Student: The target is a bacterial thioredoxin-like fold domain-containing protein.

Target sequence: MTSNGSIHIEIIHQGDHCASCQYMADAVEEVIPKYNDSIRFTKVEYTKSKVHARRFYDLSVSLYGEEELKKRMRCAPIPSLFIDGELIFDVIPPRDELINAIDSAFKKCGISAL

Starting binder: MLKLLKKFAKAKSKEEYKKLLKEFKEKYGNDEEGLDFLEAIAKSEKKYDEKKFKRQVDWIIRIYLRRRRRKSQ

A model of the two together, with the target as the first chain:
Amino acid sequence: MTSNGSIHIEIIHQGDHCASCQYMADAVEEVIPKYNDSIRFTKVEYTKSKVHARRFYDLSVSLYGEEELKKRMRCAPIPSLFIDGELIFDVIPPRDELINAIDSAFKKCGISAL
Amino acid sequence: MLKLLKKFAKAKSKEEYKKLLKEFKEKYGNDEEGLDFLEAIAKSEKKYDEKKFKRQVDWIIRIYLRRRRRKSQ
Repeated sequence: MTSNGSIHIEIIHQGDHCASCQYMADAVEEVIPKYNDSIRFTKVEYTKSKVHARRFYDLSVSLYGEEELKKRMRCAPIPSLFIDGELIFDVIPPRDELINAIDSAFKKCGISAL
Repeated sequence: MLKLLKKFAKAKSKEEYKKLLKEFKEKYGNDEEGLDFLEAIAKSEKKYDEKKFKRQVDWIIRIYLRRRRRKSQ
């Protein structure tokens, strides 16, 4: 399948001491060459960057709403994988599930012109 | 450690996985690399059904071995 768009994969990442974060990132790193340059991959290392901390907050708001986030301090899961701002995995997926999710994201991009 | 990881790859039921996880935790629970492996699969053991968990564990084992090779002997 060829697509003119690209997708953005983001992993909520706690840094070097988070083994599950590193494993999820490594899983993504292994599959993204299959798609050439069509995937932007960002490790949202919220403890190391104010820009990434803001992104972590924004993604958490998208999941739970700002009121719930402030009241309960609920955040996006760590680690978790978002595609184009949508939470897709909150545990490390099997390889086939990750590929299916990426393929589905490209299909939505091609179908959803608006 | 390698022998035990190969047993995970051959396991065919959740009961076998539970026994292997118990053995792994007993032998490697104080080993940093072993704890990292256990952390990587912890949520999926509870969340995934048997078939999906097996596929995920096979994947994580490959990633674990690749990571150890990078640290090189």

Tutor: All structures and binding effects here are computed, not measured in an experiment.

Student: The first mutant changes the binder with K43S and K52R. Lys43 rests on the target's Val91, and Lys52, in helix 4, on its Pro94 and Glu97. What happens?

Tutor: It is predicted to bind better and becomes the parent sequence. Arg52 keeps both contacts and adds a salt bridge to Glu97, while Ser43 only grazes the target. The bridge plausibly helps, though neither change is tested alone.

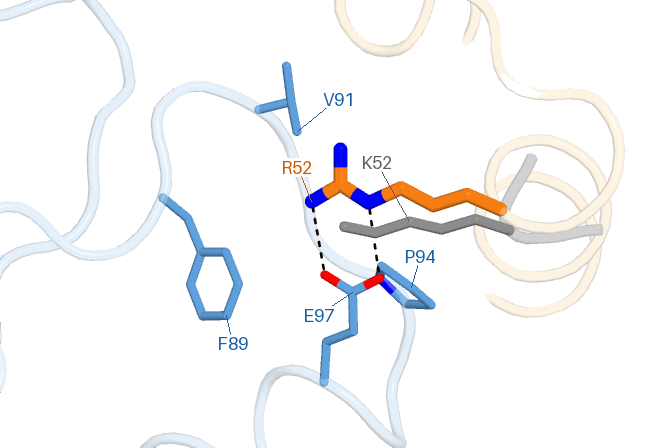
K52R beside the target's Pro94 and Glu97, with the old side chain gray, the new one orange and target residues blue. Here and below, any dashes link polar atoms that lie close in one sampled model; the discussion ignores those that don't recur across predictions.

Student: What about W59E with I63L, both in helix 4? Trp59 covers the target's Ala27, Glu30, Val31, Pro93, Pro94, Arg95 and Leu98, and hydrogen-bonds to Glu30. Ile63 meets its Tyr23, Asp26 and Ala27.

Tutor: The modelled interface deteriorates sharply. Leu63 keeps the same partners, but Glu59 covers only Pro94 and Arg95. It bonds to the Arg95 backbone, yet brings negative charge close to Glu30. Losing the broad ring probably hurts, though leucine may contribute.

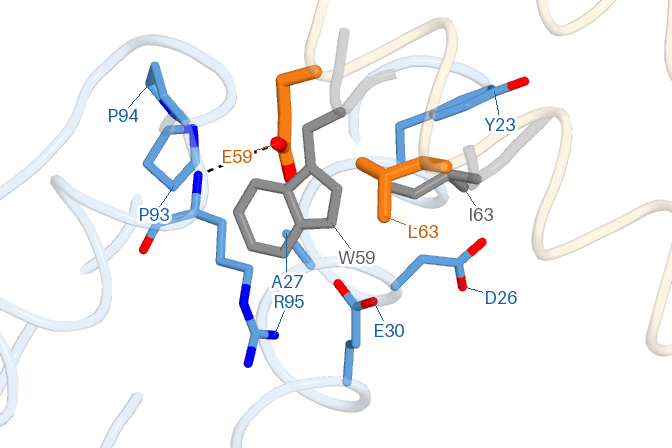
W59E and I63L near the target's Tyr23, Asp26, Glu30, Pro94 and Arg95.

Student: And L4I with R62E? Leu4, in helix 1, has no steady target contact. Arg62 pairs with the target's Glu30 but lies near its positive Arg95.

Tutor: Predicted affinity is higher, so both changes join the parent sequence. Glu62 reverses the arrangement, bridging to Arg95 while sitting near Glu30. That may be the better trade because the binder's Arg66 already pairs with Glu30. Ile4 stays off the interface, but an indirect effect is possible.

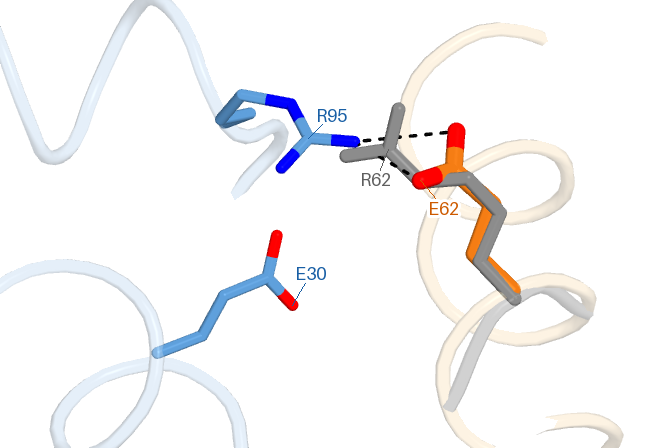
R62E with the target's Glu30 and Arg95.

Student: In helix 3, Glu33 brushes the target's Tyr23 and Lys46 leans on its Val91. How do E33M and K46Q fare?

Tutor: The predicted effect is strongly negative. Both new residues touch the target only lightly. The binder's Glu39 and Ala40 lose their contacts, while its Phe37 settles against the target's Ser20 and Tyr23, suggesting that the helix shifts to a poorer position.

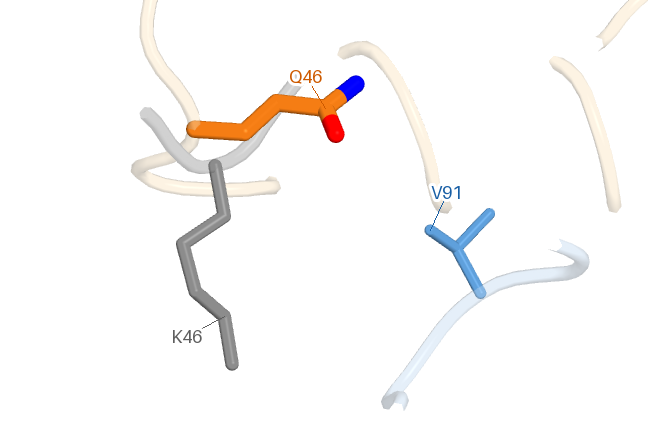
K46Q near the target's Val91, with the old binder laid onto the new pose.

Student: R52M and R66Y replace the arginines that bridge to the target's Glu97 and Glu30. What follows?

Tutor: This mutant is predicted to bind far worse. It has no reliable placement on the target, so its contacts cannot be read. Neutral side chains cannot form those salt bridges, which is a likely cause.

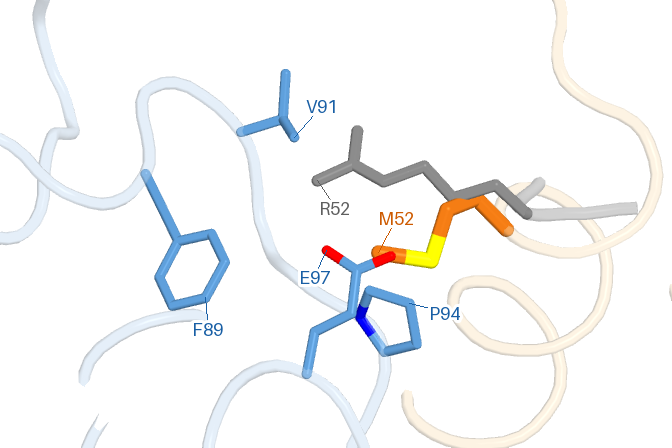
R52M near the target's Pro94 and Glu97, with the mutant laid onto the parent's pose.

Student: How about S44L and Q56I? Ser44 skims the target's Val91 and Ile92. Gln56 hydrogen-bonds to the Ile92 backbone and touches Pro94.

Tutor: Predicted affinity is much lower. Leu44 adds no firm contact. Ile56 lies against Ile92 and Pro94, but its hydrocarbon side chain cannot make the hydrogen bond. The target's backbone here seems to need a polar partner.

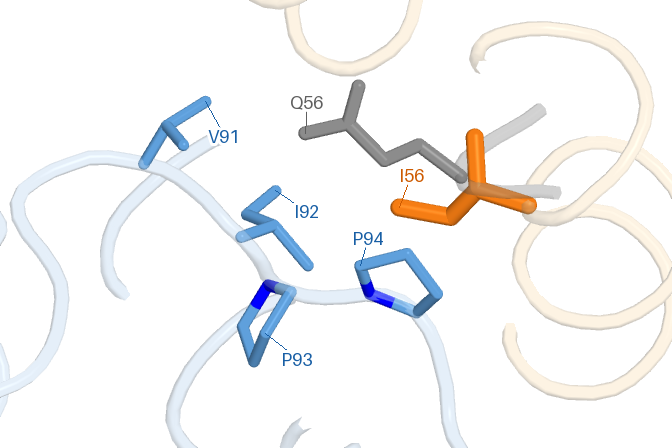
Q56I beside the target's Val91, Ile92, Pro93 and Pro94.

Student: What if K46L accompanies I63L? Lys46 contacts the target's Val91, and Ile63 its Tyr23, Asp26 and Ala27.

Tutor: The modelled interface deteriorates greatly. Leu46 makes no lasting contact. Leu63 keeps its partners, but the binder's Trp59, one turn away, loses Val31, Pro93 and its hydrogen bond to Glu30. Leucine's different branching may disturb that neighbor, although both I63L mutants carry a second change.

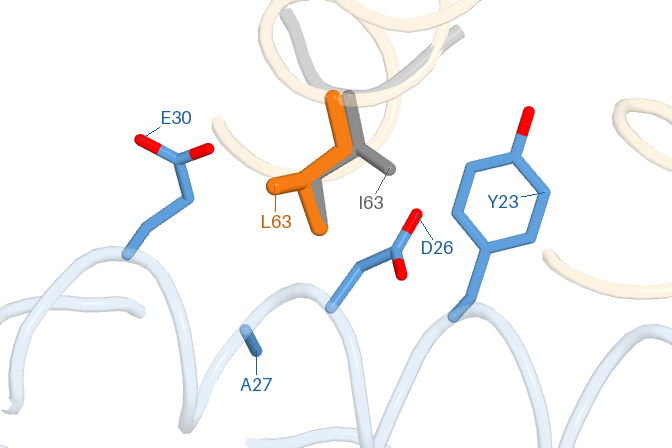
I63L against the target's Tyr23, Asp26, Ala27 and Glu30.

Student: Then K47L with I63T? Lys47, in a loop, forms a salt bridge with the target's Asp90, and Ile63 sits by its Tyr23 and Ala27.

Tutor: The predicted effect is heavily negative, and the binding arrangement is uncertain. Leucine cannot pair with an acid, while threonine offers less nonpolar surface than isoleucine. Either could be responsible.

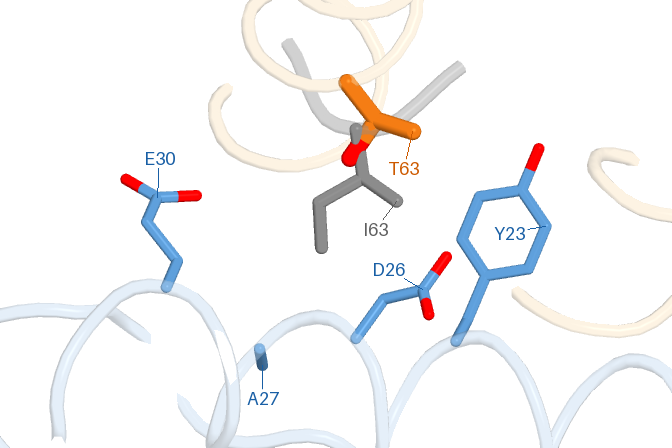
I63T near the target's Tyr23, Asp26 and Ala27, with the mutant laid onto the parent's pose.

Student: What do W59A and Y64N do? Trp59 spans the target's patch around Pro94, and Tyr64 lies against its Tyr23.

Tutor: The binder is predicted to bind much worse, with no trustworthy pose. Two large rings give way to small side chains, presumably leaving too little surface to bury against the target.

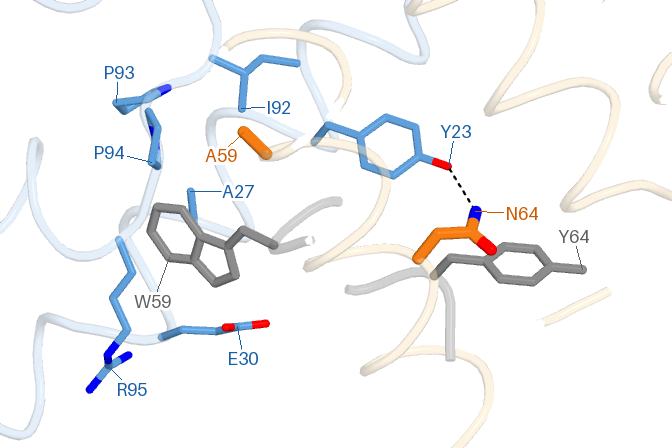
W59A and Y64N near the target's Tyr23, Glu30, Pro94 and Arg95.

Student: And Y64H with R67A? Both old residues touch the target's Tyr23, and Arg67 also hydrogen-bonds to its Gln22 and bridges to its Asp26.

Tutor: Predicted affinity falls a long way. His64 stays against Tyr23 and even adds a hydrogen bond, but Ala67 hardly reaches Asp26. The binder's Trp59 also loses part of its grip. The new bond apparently cannot make up for these losses.

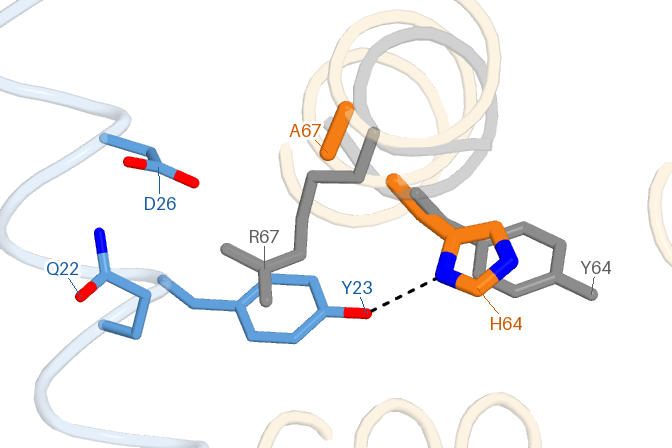
Y64H and R67A with the target's Gln22, Tyr23 and Asp26.

Student: Arg55 touches the target's Pro94 and bridges to both Asp96 and Glu97, while Tyr64 meets its Tyr23. What comes of R55K with Y64R?

Tutor: The modelled interface gets much worse. Lys55 keeps the Asp96 bridge but loses Glu97, perhaps because its compact charged tip spans two acids less easily than arginine's. Arg64 still touches Tyr23, without an aromatic ring, and helix 3 rearranges its contacts.

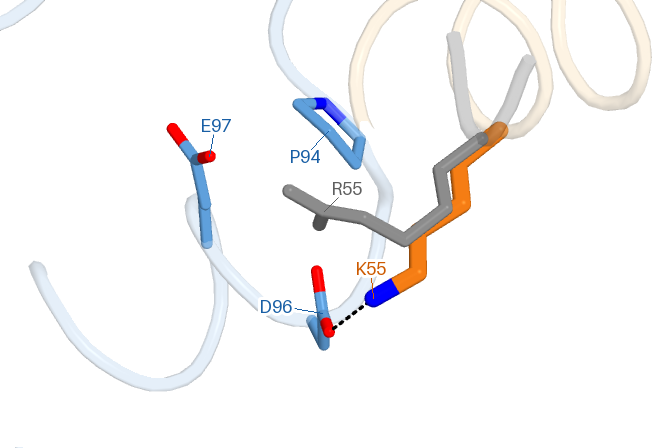
R55K beside the target's Pro94, Asp96 and Glu97.

Student: What about A40M and I60L? Ala40 and Ile60 both meet the target's Tyr23, and Ile60 also reaches its Ile92.

Tutor: This pair is predicted to bind far worse. Both new residues touch Tyr23, but Leu60 misses Ile92, and the bulkier Met40 gains no partner. Shape probably matters here as much as being nonpolar.

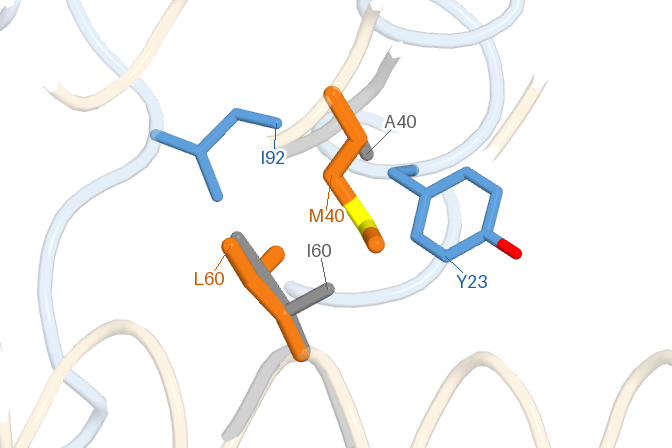
A40M and I60L with the target's Tyr23 and Ile92.

Student: How do W59F and Y64F compare? They replace the ring on the target's Pro94 patch and the one against its Tyr23.

Tutor: Predicted affinity is about the same, and the parent sequence stays. Phe59 keeps Ala27, Glu30, Pro94 and Arg95, though not the hydrogen bond or the remaining contacts. Phe64 still meets Tyr23. This suggests that aromatic surface matters more than the polar groups on these rings.

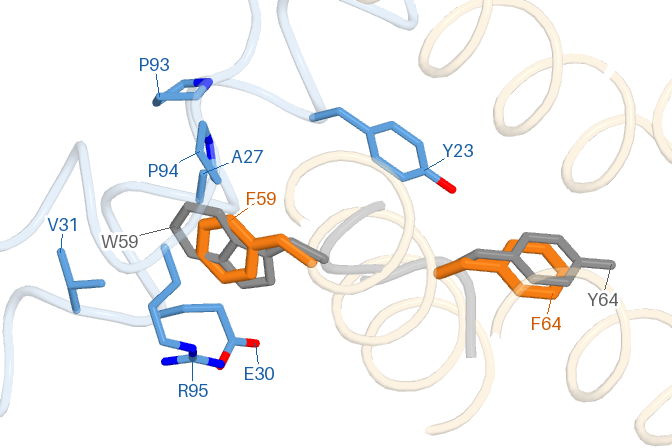
W59F and Y64F among the target's Tyr23, Ala27, Glu30, Pro94 and Arg95.

Student: In helix 3, Phe37 grazes the target's Tyr23 and Glu39 rests on its Ala19. What happens with F37V and E39D?

Tutor: The predicted effect is markedly negative. Val37 contacts Ala19 and Tyr23, but the shorter Asp39 has no steady partner, and the binder's Asp36 and Ala40 lose theirs. The helix seems to settle differently, at a net cost.

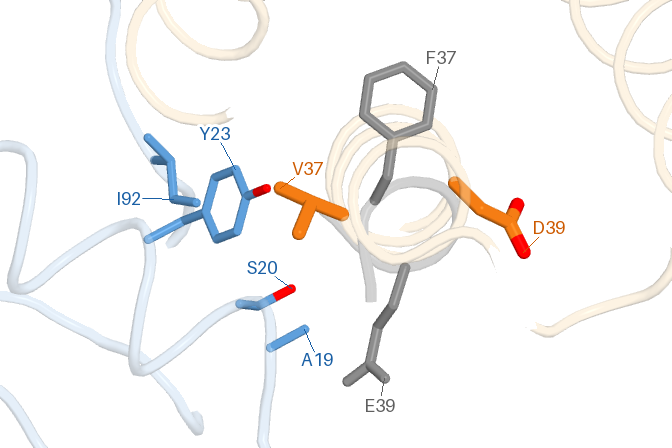
F37V and E39D near the target's Ala19 and Tyr23, with the old binder laid onto the new pose.

Student: And R55E with R66E? Arg55 pairs with the target's Asp96 and Glu97, and Arg66 with its Glu30.

Tutor: Predicted affinity is far lower, and no dependable pose emerges. Both changes put an acid where the target presents acids, probably turning attraction into repulsion. Unlike Glu62, they replace residues whose charged partners are all negative.

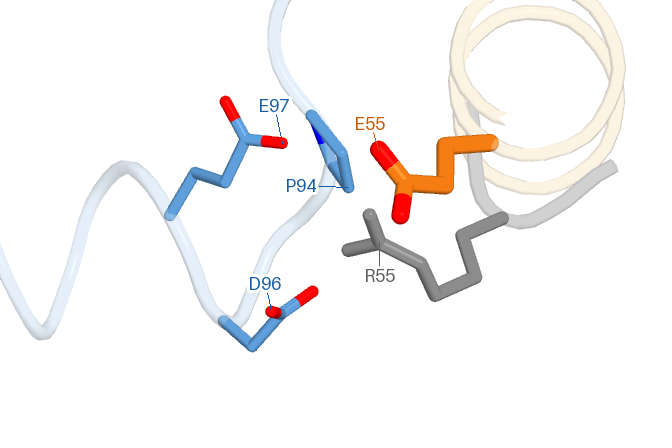
R55E near the target's Asp96 and Glu97, with the mutant laid onto the parent's pose.

Student: What about W59D and I63W? Trp59 covers the target's Glu30 and Pro94, beside Ile63 on its Tyr23, Asp26 and Ala27.

Tutor: The modelled interface deteriorates severely, leaving the placement in doubt. Aspartate would bring little surface and an unfavorable charge near Glu30. A ring one turn along apparently cannot substitute, and may be too bulky there.

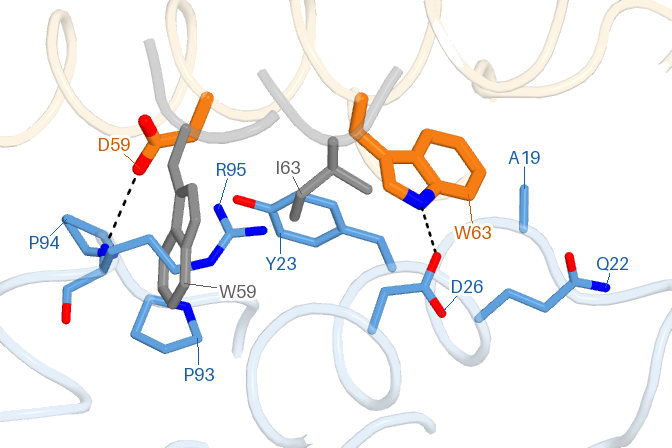
W59D and I63W near the target's Tyr23, Asp26, Pro94 and Arg95.

Student: How does R55K fare with Q56M? Arg55 bridges to the target's Asp96 and Glu97, and Gln56 bonds to its Ile92 backbone.

Tutor: It is predicted to bind worse. Lys55 again loses the Glu97 bridge, and Met56 only brushes Ile92 and Pro94, with no hydrogen bond. The binder's Lys47 and Tyr48 gain contact with the target's Val91, which seemingly does not repay the lost polar interactions.

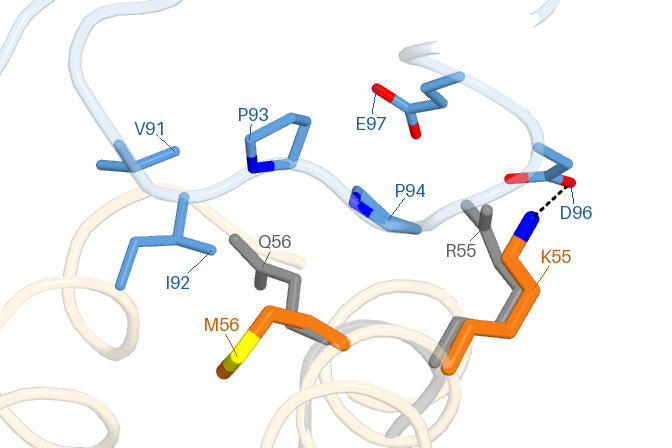
R55K and Q56M beside the target's Ile92, Pro94, Asp96 and Glu97.

Student: A9S and L21V fall in helices 1 and 2, where neither old residue steadily touches the target. What is the result?

Tutor: The modelled interface improves, and both changes enter the parent sequence. Neither new residue makes steady contact either, so the contacts do not explain the gain.

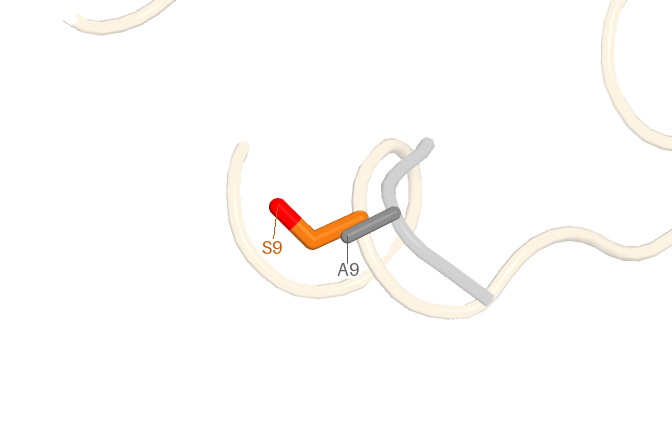
A9S, with no target residue close enough to draw.

Student: And D36Y with A40L? Asp36 lies against the target's Ala19, and Ala40 against its Tyr23.

Tutor: Predicted affinity drops steeply. Tyr36 reaches Ala19, Ser20 and Ile92, but Leu40 loses Tyr23. The binder's Glu39 also leaves Ala19, and its Ile60 leaves Ile92. Added bulk may displace helix 3, consistent with the mutant containing Met40.

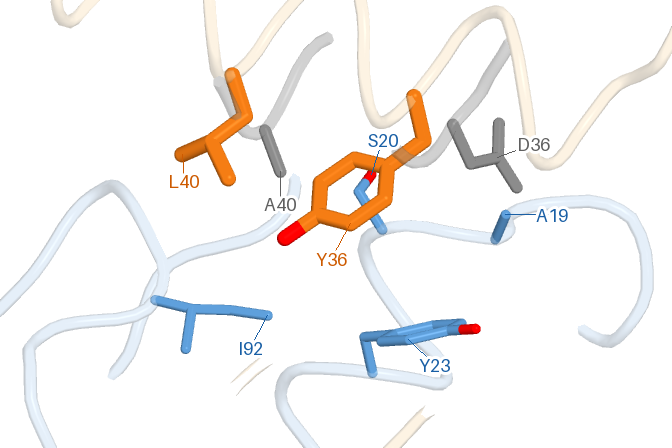
D36Y and A40L near the target's Ala19, Ser20, Tyr23 and Ile92, with the old binder laid onto the new pose.

Student: Which design is best overall?

Tutor: The one carrying L4I, A9S, L21V, K43S, K52R and R62E. It is predicted to bind far better than the start, with a confidently modelled interface.

Final binder: MLKILKKFSKAKSKEEYKKLVKEFKEKYGNDEEGLDFLEAIASSEKKYDEKRFKRQVDWIIEIYLRRRRRKSQ

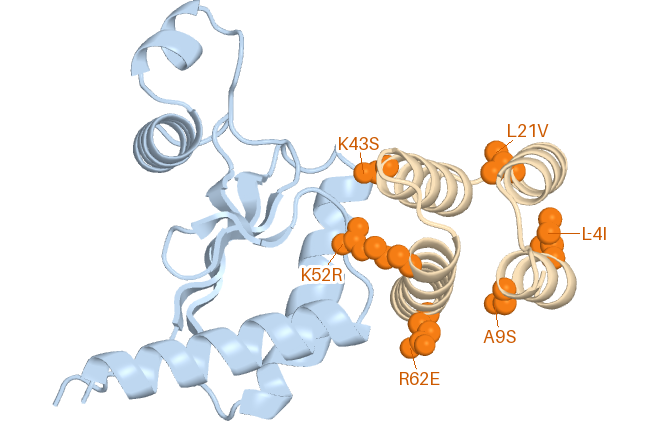
The final complex, with the target pale blue, the binder pale orange and side chains that differ from the start as orange spheres.

Student: What does this target want from a binder?

Tutor: The predictions favor an interface carried by helix 4, although paired changes leave individual contributions uncertain. Binder positions 59 and 64 suit aromatic rings, facing the target's Pro94 patch and Tyr23, with isoleucines at 60 and 63. Gln56 supplies a hydrogen bond to the target's Ile92 backbone.

Around that core, they favor complementary charges: Lys47 for the target's Asp90, arginines at 52 and 55 for its Asp96–Glu97 pair, Arg66 for Glu30, Arg67 for Asp26, and Glu62 for Arg95.

They argue against small or acidic residues at 59, removing or reversing those positive charges, nonpolar replacements for Gln56, and extra bulk at Ala40, where helix 3 meets the target.